Tuning an antibody Fv against a Maritalea host attachment protein

An arginine on one of the target's helices sat in the middle of this site, within reach of both antibody chains. The target was a host attachment protein from Maritalea, possibly just one domain of it. Nothing was measured in a lab: both the structures and the effects on binding were computed.

Target sequence: MKSVSRRILVASSTMARFFDHLGVGKGLAEIEDKMIERDYLRAQDIQSDAAGRSFASHGDGSSAMEPKTDPTAKAQKDFATELAERLDVDATNKEFENLIIIAAPSMLGDIRNALSDGVKKKVEHELAKDLTHIPPSKIGKHLDDLLVV

Starting Fv: VH: DVQLQESGPSLVKPSQTLSLTCSVTGDSVTNYGWSWIRKFPGNRLEYMGFVQRDGTTAYNPSLKSRISITRDTSKNQYYLDLNSVTTEDTATYYCANWYGDYWGQGTLVTVSA VL: DIVLTQSPATLSVTPGNSVSLSCRASQSVSNLFHWYQQKSHESPRLLIKYATTRASGIPSRFSGSGSGTDFTLSINSVETEDFGMYFCQQDLDDPYTFGGGTKLEIK

The predicted pose of the binder on its target:
């Protein structure tokens, strides 16, 4: 096997966490150095082991948006585009064979819309839930029908 | 460049099983999730169900006990089986990828005695 | 089941004029919402994906707006090739559902 069987993206409008399902009976392994946080809203406290940081501010990133546009919707679309580009790079580098995407409905839609065709072909399942703050051991319960852990 | 083509009977008798094939060309059947959609007389569309790339299926509850969607990667095809048909199953049946980018031409299936 | 209600059922328009088609969902579908066109004797064609994004090859006179429960398809300067059926569709929740359709016809 030249790559992991299954990569899992867990995302919200402000946070993305990545996991690998390394094989039967091995559970999920978080890829902590791929964790991403953005502070576009009243920030949720989002732990990043790779960076050891929390969101500190909001508002400035949205000040360039059209006055009629919901700035949080724009920020979410920008973040979804960033995640899709990251996934495209990682897929091109053959880091994973299959992808599961777990995100709140609007973020899931924005991610789907931004995915390249190459990454879309790797998407195995999607769940419309925000699970960004749930420990790896409990995320599997939301995937009981999909994963043989 | 992906192309889908439905094939199967145009006439099925009540109580029989309707079996349709979708043939995929231009890409591998393993690269997408796949759906069956039908259009009734009167222009009503119904999403019948889909199979995802890992083989997991989801079916419209109104059809759950009667429907099966399967794949054959060696033939680059996927299939619809609808059991115990009635005249109310008369419709044009379409295959499509899960994202809805690619559709077959549709095949009219009439259920009558 | 999430019910999508399209209005009007039929819309008569003179080519060159602009129109708007409405779709209302019985509960929020967020932006997991799409518009399809189906001309007589053809398969459905994806027009607008994720409420606002034109699908590949779709002319710029088509645009989509809305989120949540209320969605609009706009066609600026309708052309003769645009006549046919228009369906909205949600893919948030199983079973995925379509609206009842709007027939766009020549006046």

Numbering runs sequentially along each chain. Binder residues are marked heavy or light, and all others belong to the target. Initially, the light chain covered the helical stretch from P105 to N113, including that arginine, R112, while the heavy chain reached from R112 across K120 to E126. Each variant was built on the current lead and compared with it.

In the model, light L32I with light D91Y rendered the binder far less sticky. Light L32 had rested against P105 and G109, and light D91 had formed a salt bridge with R112. The variant found no reliable binding position. Losing the charge pair was a plausible cause, though the differently branched isoleucine could also have mattered.

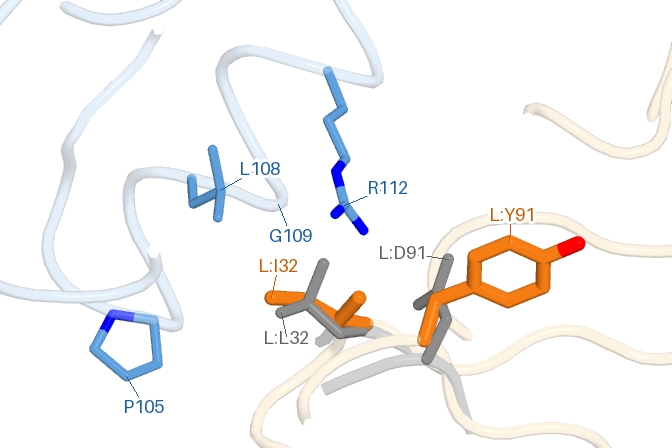
Light L32I and light D91Y near target P105, G109 and R112, with old side chains gray, new ones orange and target residues blue. In every panel, a dashed line is a polar contact in that particular model; a bond that most other predictions lack is treated as absent in the text.

In silico, heavy Q52L with light S30A lowered affinity sharply. Heavy Q52 had lain against H125, and light S30 against P105 and S106. Both substitutions removed polar groups, but with no dependable model of the complex, their effects could not be separated.

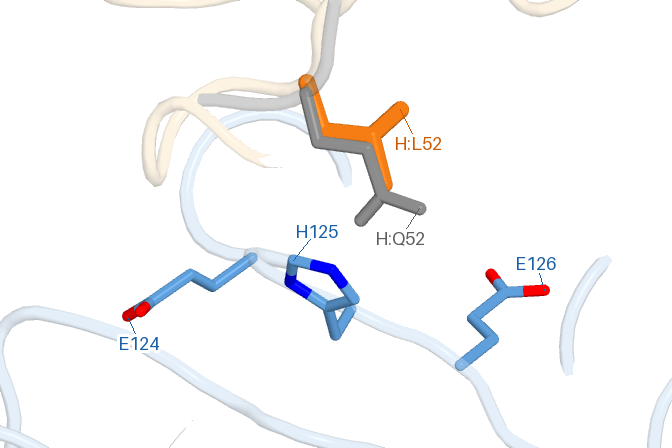
Heavy Q52L, laid onto the earlier pose, near target E124, H125 and E126.

When light K49F was introduced, predicted binding weakened greatly. This framework lysine had sat close to the like-charged K120, yet removing that apparent repulsion left the Fv without a convincing placement. The contacts did not explain why.

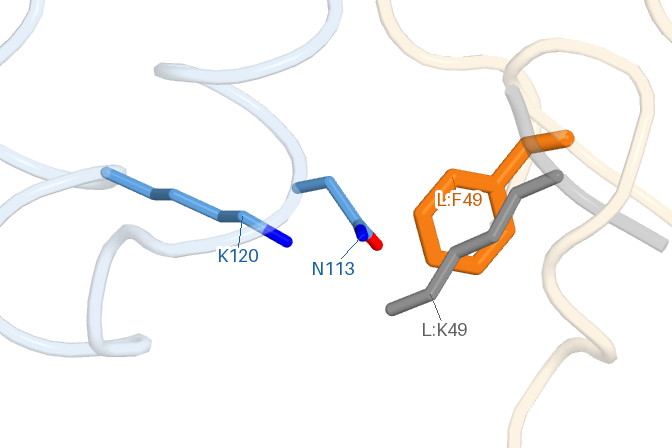
Light K49F near target N113 and K120.

Here's what heavy Y99D did: it cut predicted affinity drastically. The tyrosine had leaned on R112 and K120 and hydrogen-bonded to E126. No trustworthy complex emerged, perhaps because aspartate gave up the ring's broad surface and brought a negative charge toward E126.

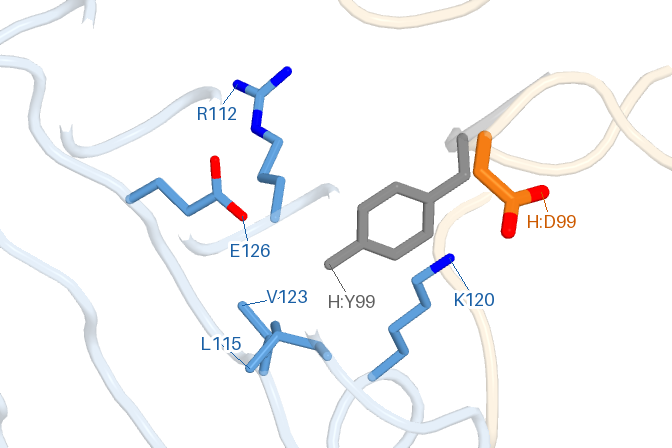
Heavy Y99D, laid onto the earlier pose, near target R112, K120 and E126.

As for the variant with heavy Y32S and light L32A, it was predicted to bind far worse. Heavy Y32 had only grazed K121, while light L32 had covered P105 and G109. Shrinking both may have left gaps, but the new placement was too uncertain to tell.

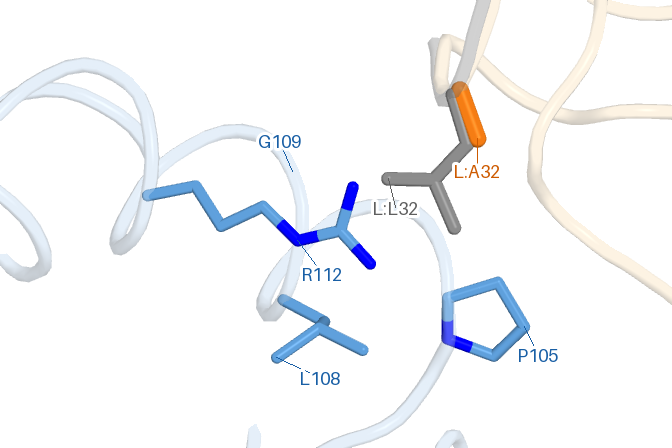
Light L32A, laid onto the earlier pose, near target P105, G109 and R112.

Light D94N made the binder stickier in the model, and this variant became the current lead. Neither side chain at this CDR-L3 position touched the target consistently. Elsewhere, heavy W98 lost contact with E126, and heavy Y99 lost its packing on R112 and hydrogen bond to E126. The contacts therefore did not account for the gain, which may have been an indirect effect of removing a charge.

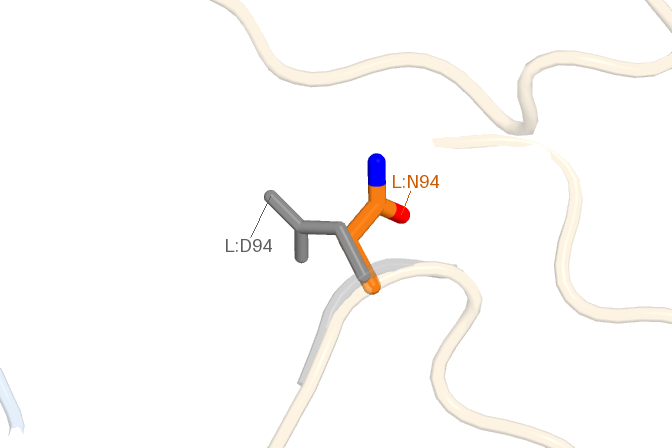
Light D94N, with no target residue close enough to be drawn.

Heavy Q52W with heavy W98Y raised computed affinity, and both were carried forward. In the current lead, heavy Q52 had packed against and hydrogen-bonded to H125. Tryptophan kept both interactions and extended its larger surface to E126. At heavy 98, tyrosine traded packing on R112 for a hydrogen bond to it. Heavy Y99 also regained its R112 contact and E126 hydrogen bond, while light L32 slipped off G109. Either substitution could have driven the improvement.

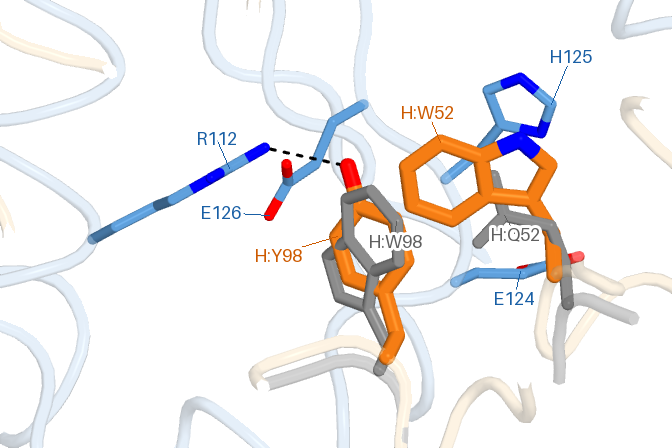
Heavy Q52W and heavy W98Y near target R112, H125 and E126.

Once light Y50R was introduced, modelled binding fell steeply. The tyrosine had lain across G109, R112 and N113. Arginine yielded no credible complex, probably because it placed a positive charge beside R112.

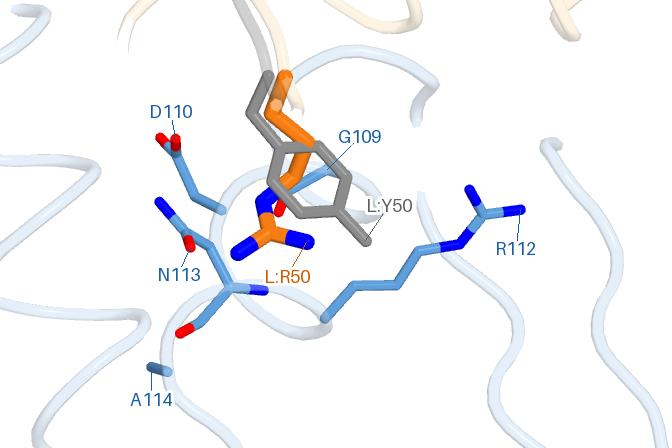
Light Y50R, laid onto the earlier pose, near target G109, R112 and N113.

What heavy D54T did was lower predicted affinity. The aspartate had sat uncomfortably near the like-charged E124, but it also packed against E124 and H125 and hydrogen-bonded to H125. Threonine kept only the E124 packing, and heavy T56 lost its own hydrogen bond to H125. Holding the histidine seemed to be worth more than relieving the repulsion.

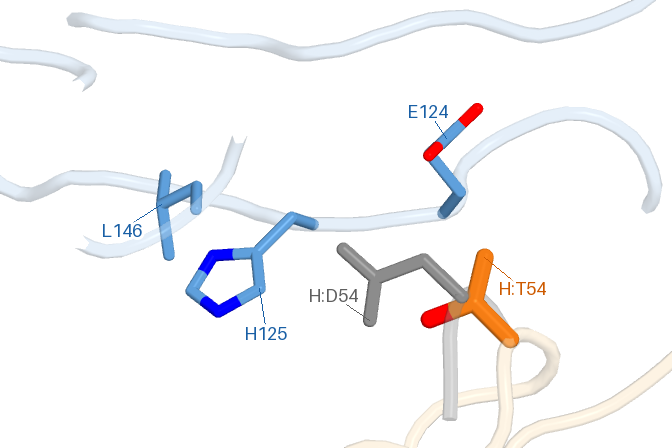
Heavy D54T near target E124 and H125.

The story with heavy N31P was that it bound far worse in the prediction. The asparagine had rested against K121, and the variant had no well-defined placement. Proline restricts the backbone and lacks an amide hydrogen, so it may have distorted CDR-H1.

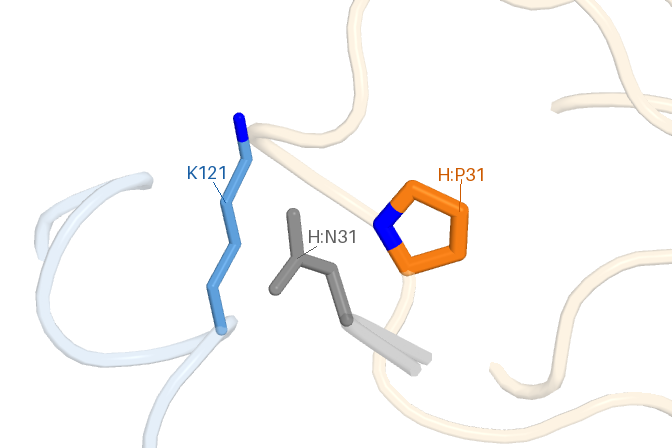
Heavy N31P, laid onto the earlier pose, near target K121.

Heavy W52L with heavy D54S left the modelled binder much less sticky. Both original side chains had hydrogen-bonded to H125, and between them they covered E124 through E126. The complex could no longer be placed reliably, possibly because the smaller pair loosened the hold on that histidine from two sides.

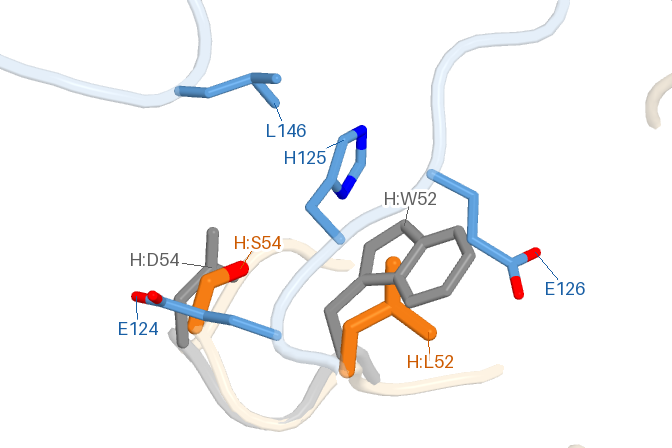
Heavy W52L and heavy D54S near target E124, H125 and E126.

In silico, light S30M with light D91R brought affinity down heavily. Light S30 had fitted against P105 and S106, and light D91 had paired with R112. No dependable complex resulted. Turning a salt bridge into a repulsion was the obvious suspect, although methionine might also have crowded the helix.

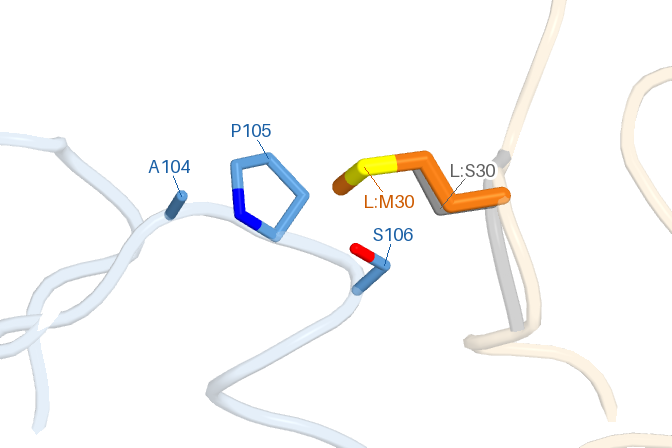
Light S30M, laid onto the earlier pose, near target P105 and S106.

With heavy D54N and light L32Y introduced, predicted binding became far weaker, and the placement was uncertain. Heavy D54 had engaged E124 and H125, and light L32 had touched P105. Asparagine may have been a poorer partner for the histidine, or tyrosine too bulky against the helix.

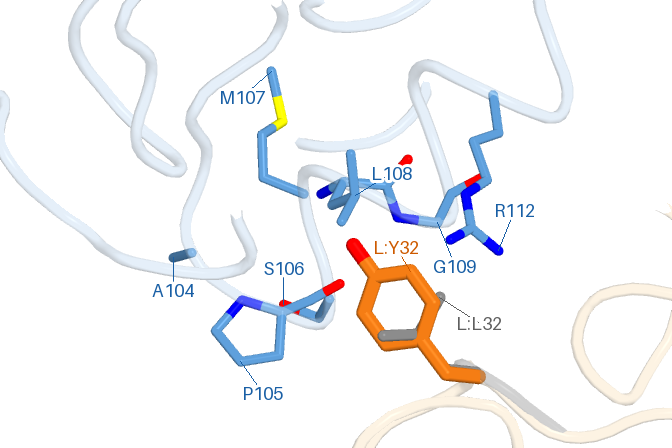
Light L32Y, laid onto the earlier pose, near target P105, G109 and R112.

Here's what heavy N31E with heavy Y99A did: it greatly reduced computed affinity. Heavy N31 had touched K121, while heavy Y99 had contacted R112 and hydrogen-bonded to E126. Glutamate could in principle pair with the lysine, but no reliable complex formed to show it. Stripping the ring from heavy 99 was the likelier problem, given the aspartate result there.

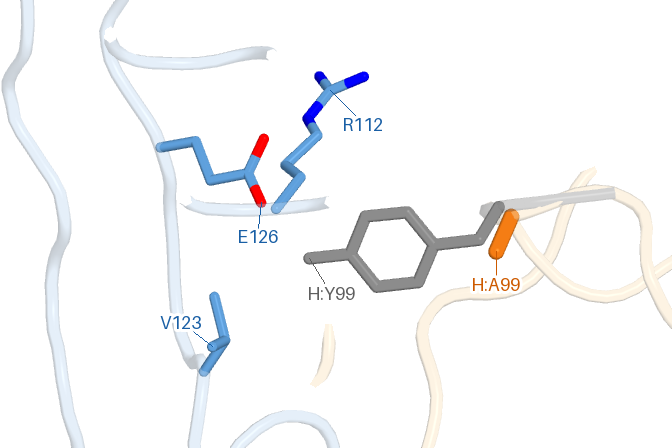
Heavy Y99A, laid onto the earlier pose, near target R112, V123 and E126.

The variant combining heavy Y99W and light S30A was predicted to bind better, and it became the current lead. Tryptophan gave up tyrosine's contacts with E126 but kept R112 and reached K120 and V123, whose nonpolar portions suit a broad ring. Heavy Y98 switched its hydrogen bond from R112 to E126 and also packed there, and heavy Y32 settled against K121. Light A30 touched P105 and S106 just as serine had, so the visible changes pointed toward the tryptophan, though it was not tested alone.

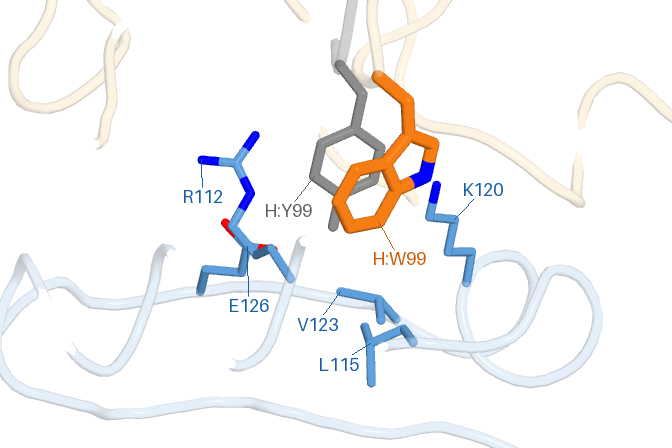
Heavy Y99W near target R112, K120, V123 and E126.

In the model, light Y50I left the binder about as sticky as before, and it was not carried forward. Isoleucine still covered G109, R112 and N113, without the hydrogen bond tyrosine now made to R112. Heavy W99 picked up E126, while heavy Y32 lost K121 and heavy Y98 stopped packing on R112 and E126. Uncharged bulk appeared to be enough at light 50.

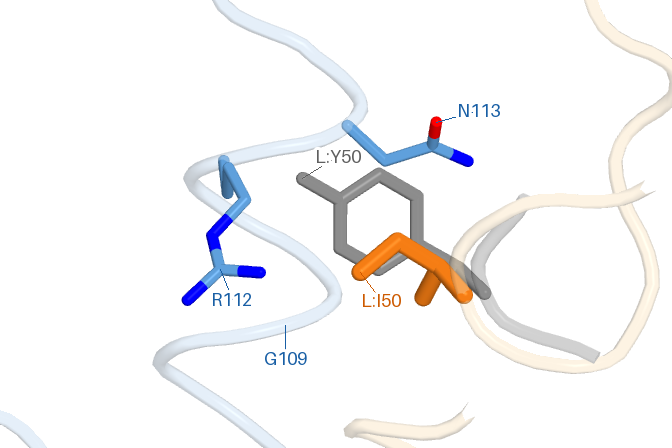
Light Y50I near target G109, R112 and N113.

Heavy W52S with heavy W99Y lowered computed affinity markedly. Serine only brushed E124 and H125, where tryptophan had covered H125 and E126. Tyrosine kept R112 and hydrogen-bonded to E126 but lost K120 and V123. The Fv shifted, costing heavy R53 its hydrogen bond to the V123 backbone and heavy Y98 its R112 packing and E126 hydrogen bond. Since earlier leads had tolerated heavy Y99, the serine looked the more damaging change.

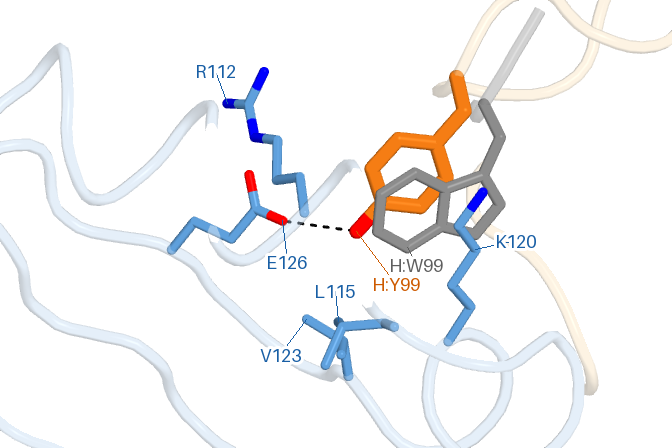
Heavy W99Y near target R112, K120, V123 and E126.

The best design overall carried heavy Q52W, W98Y and Y99W with light S30A and D94N. It was predicted to bind far better than the start, with a confidently modelled interface.

Final Fv: VH: DVQLQESGPSLVKPSQTLSLTCSVTGDSVTNYGWSWIRKFPGNRLEYMGFVWRDGTTAYNPSLKSRISITRDTSKNQYYLDLNSVTTEDTATYYCANYWGDYWGQGTLVTVSA VL: DIVLTQSPATLSVTPGNSVSLSCRASQSVANLFHWYQQKSHESPRLLIKYATTRASGIPSRFSGSGSGTDFTLSINSVETEDFGMYFCQQDLDNPYTFGGGTKLEIK

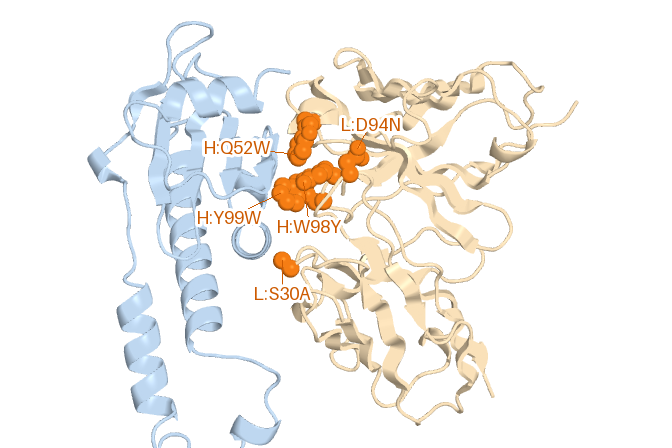
The final complex, with the target pale blue, the binder pale orange and side chains that differ from the start as orange spheres.

Overall, the predictions favored surrounding target R112 with aromatic rings at heavy 98 and 99, an aspartate at light 91 and a bulky uncharged residue at light 50. Around H125, they favored tryptophan at heavy 52, with heavy D54 and T56 supplying hydrogen bonds. Near P105, a small residue at light 30 and leucine at light 32 fitted best, although these were only changed in paired substitutions. Heavy R53 on the K121 to V123 backbone, heavy D27 on K121, light N31 on D110 and light T53 on N113 completed the polar contacts but were never varied. Away from the contacts, asparagine was preferred to aspartate at light 94.

The models argued against positive charge beside R112, small residues at heavy 52 or 99, and proline at heavy 31. They also cautioned against tidying away like-charge pairs on sight, since the replacements tried for light K49 and heavy D54 were all in variants predicted to bind worse.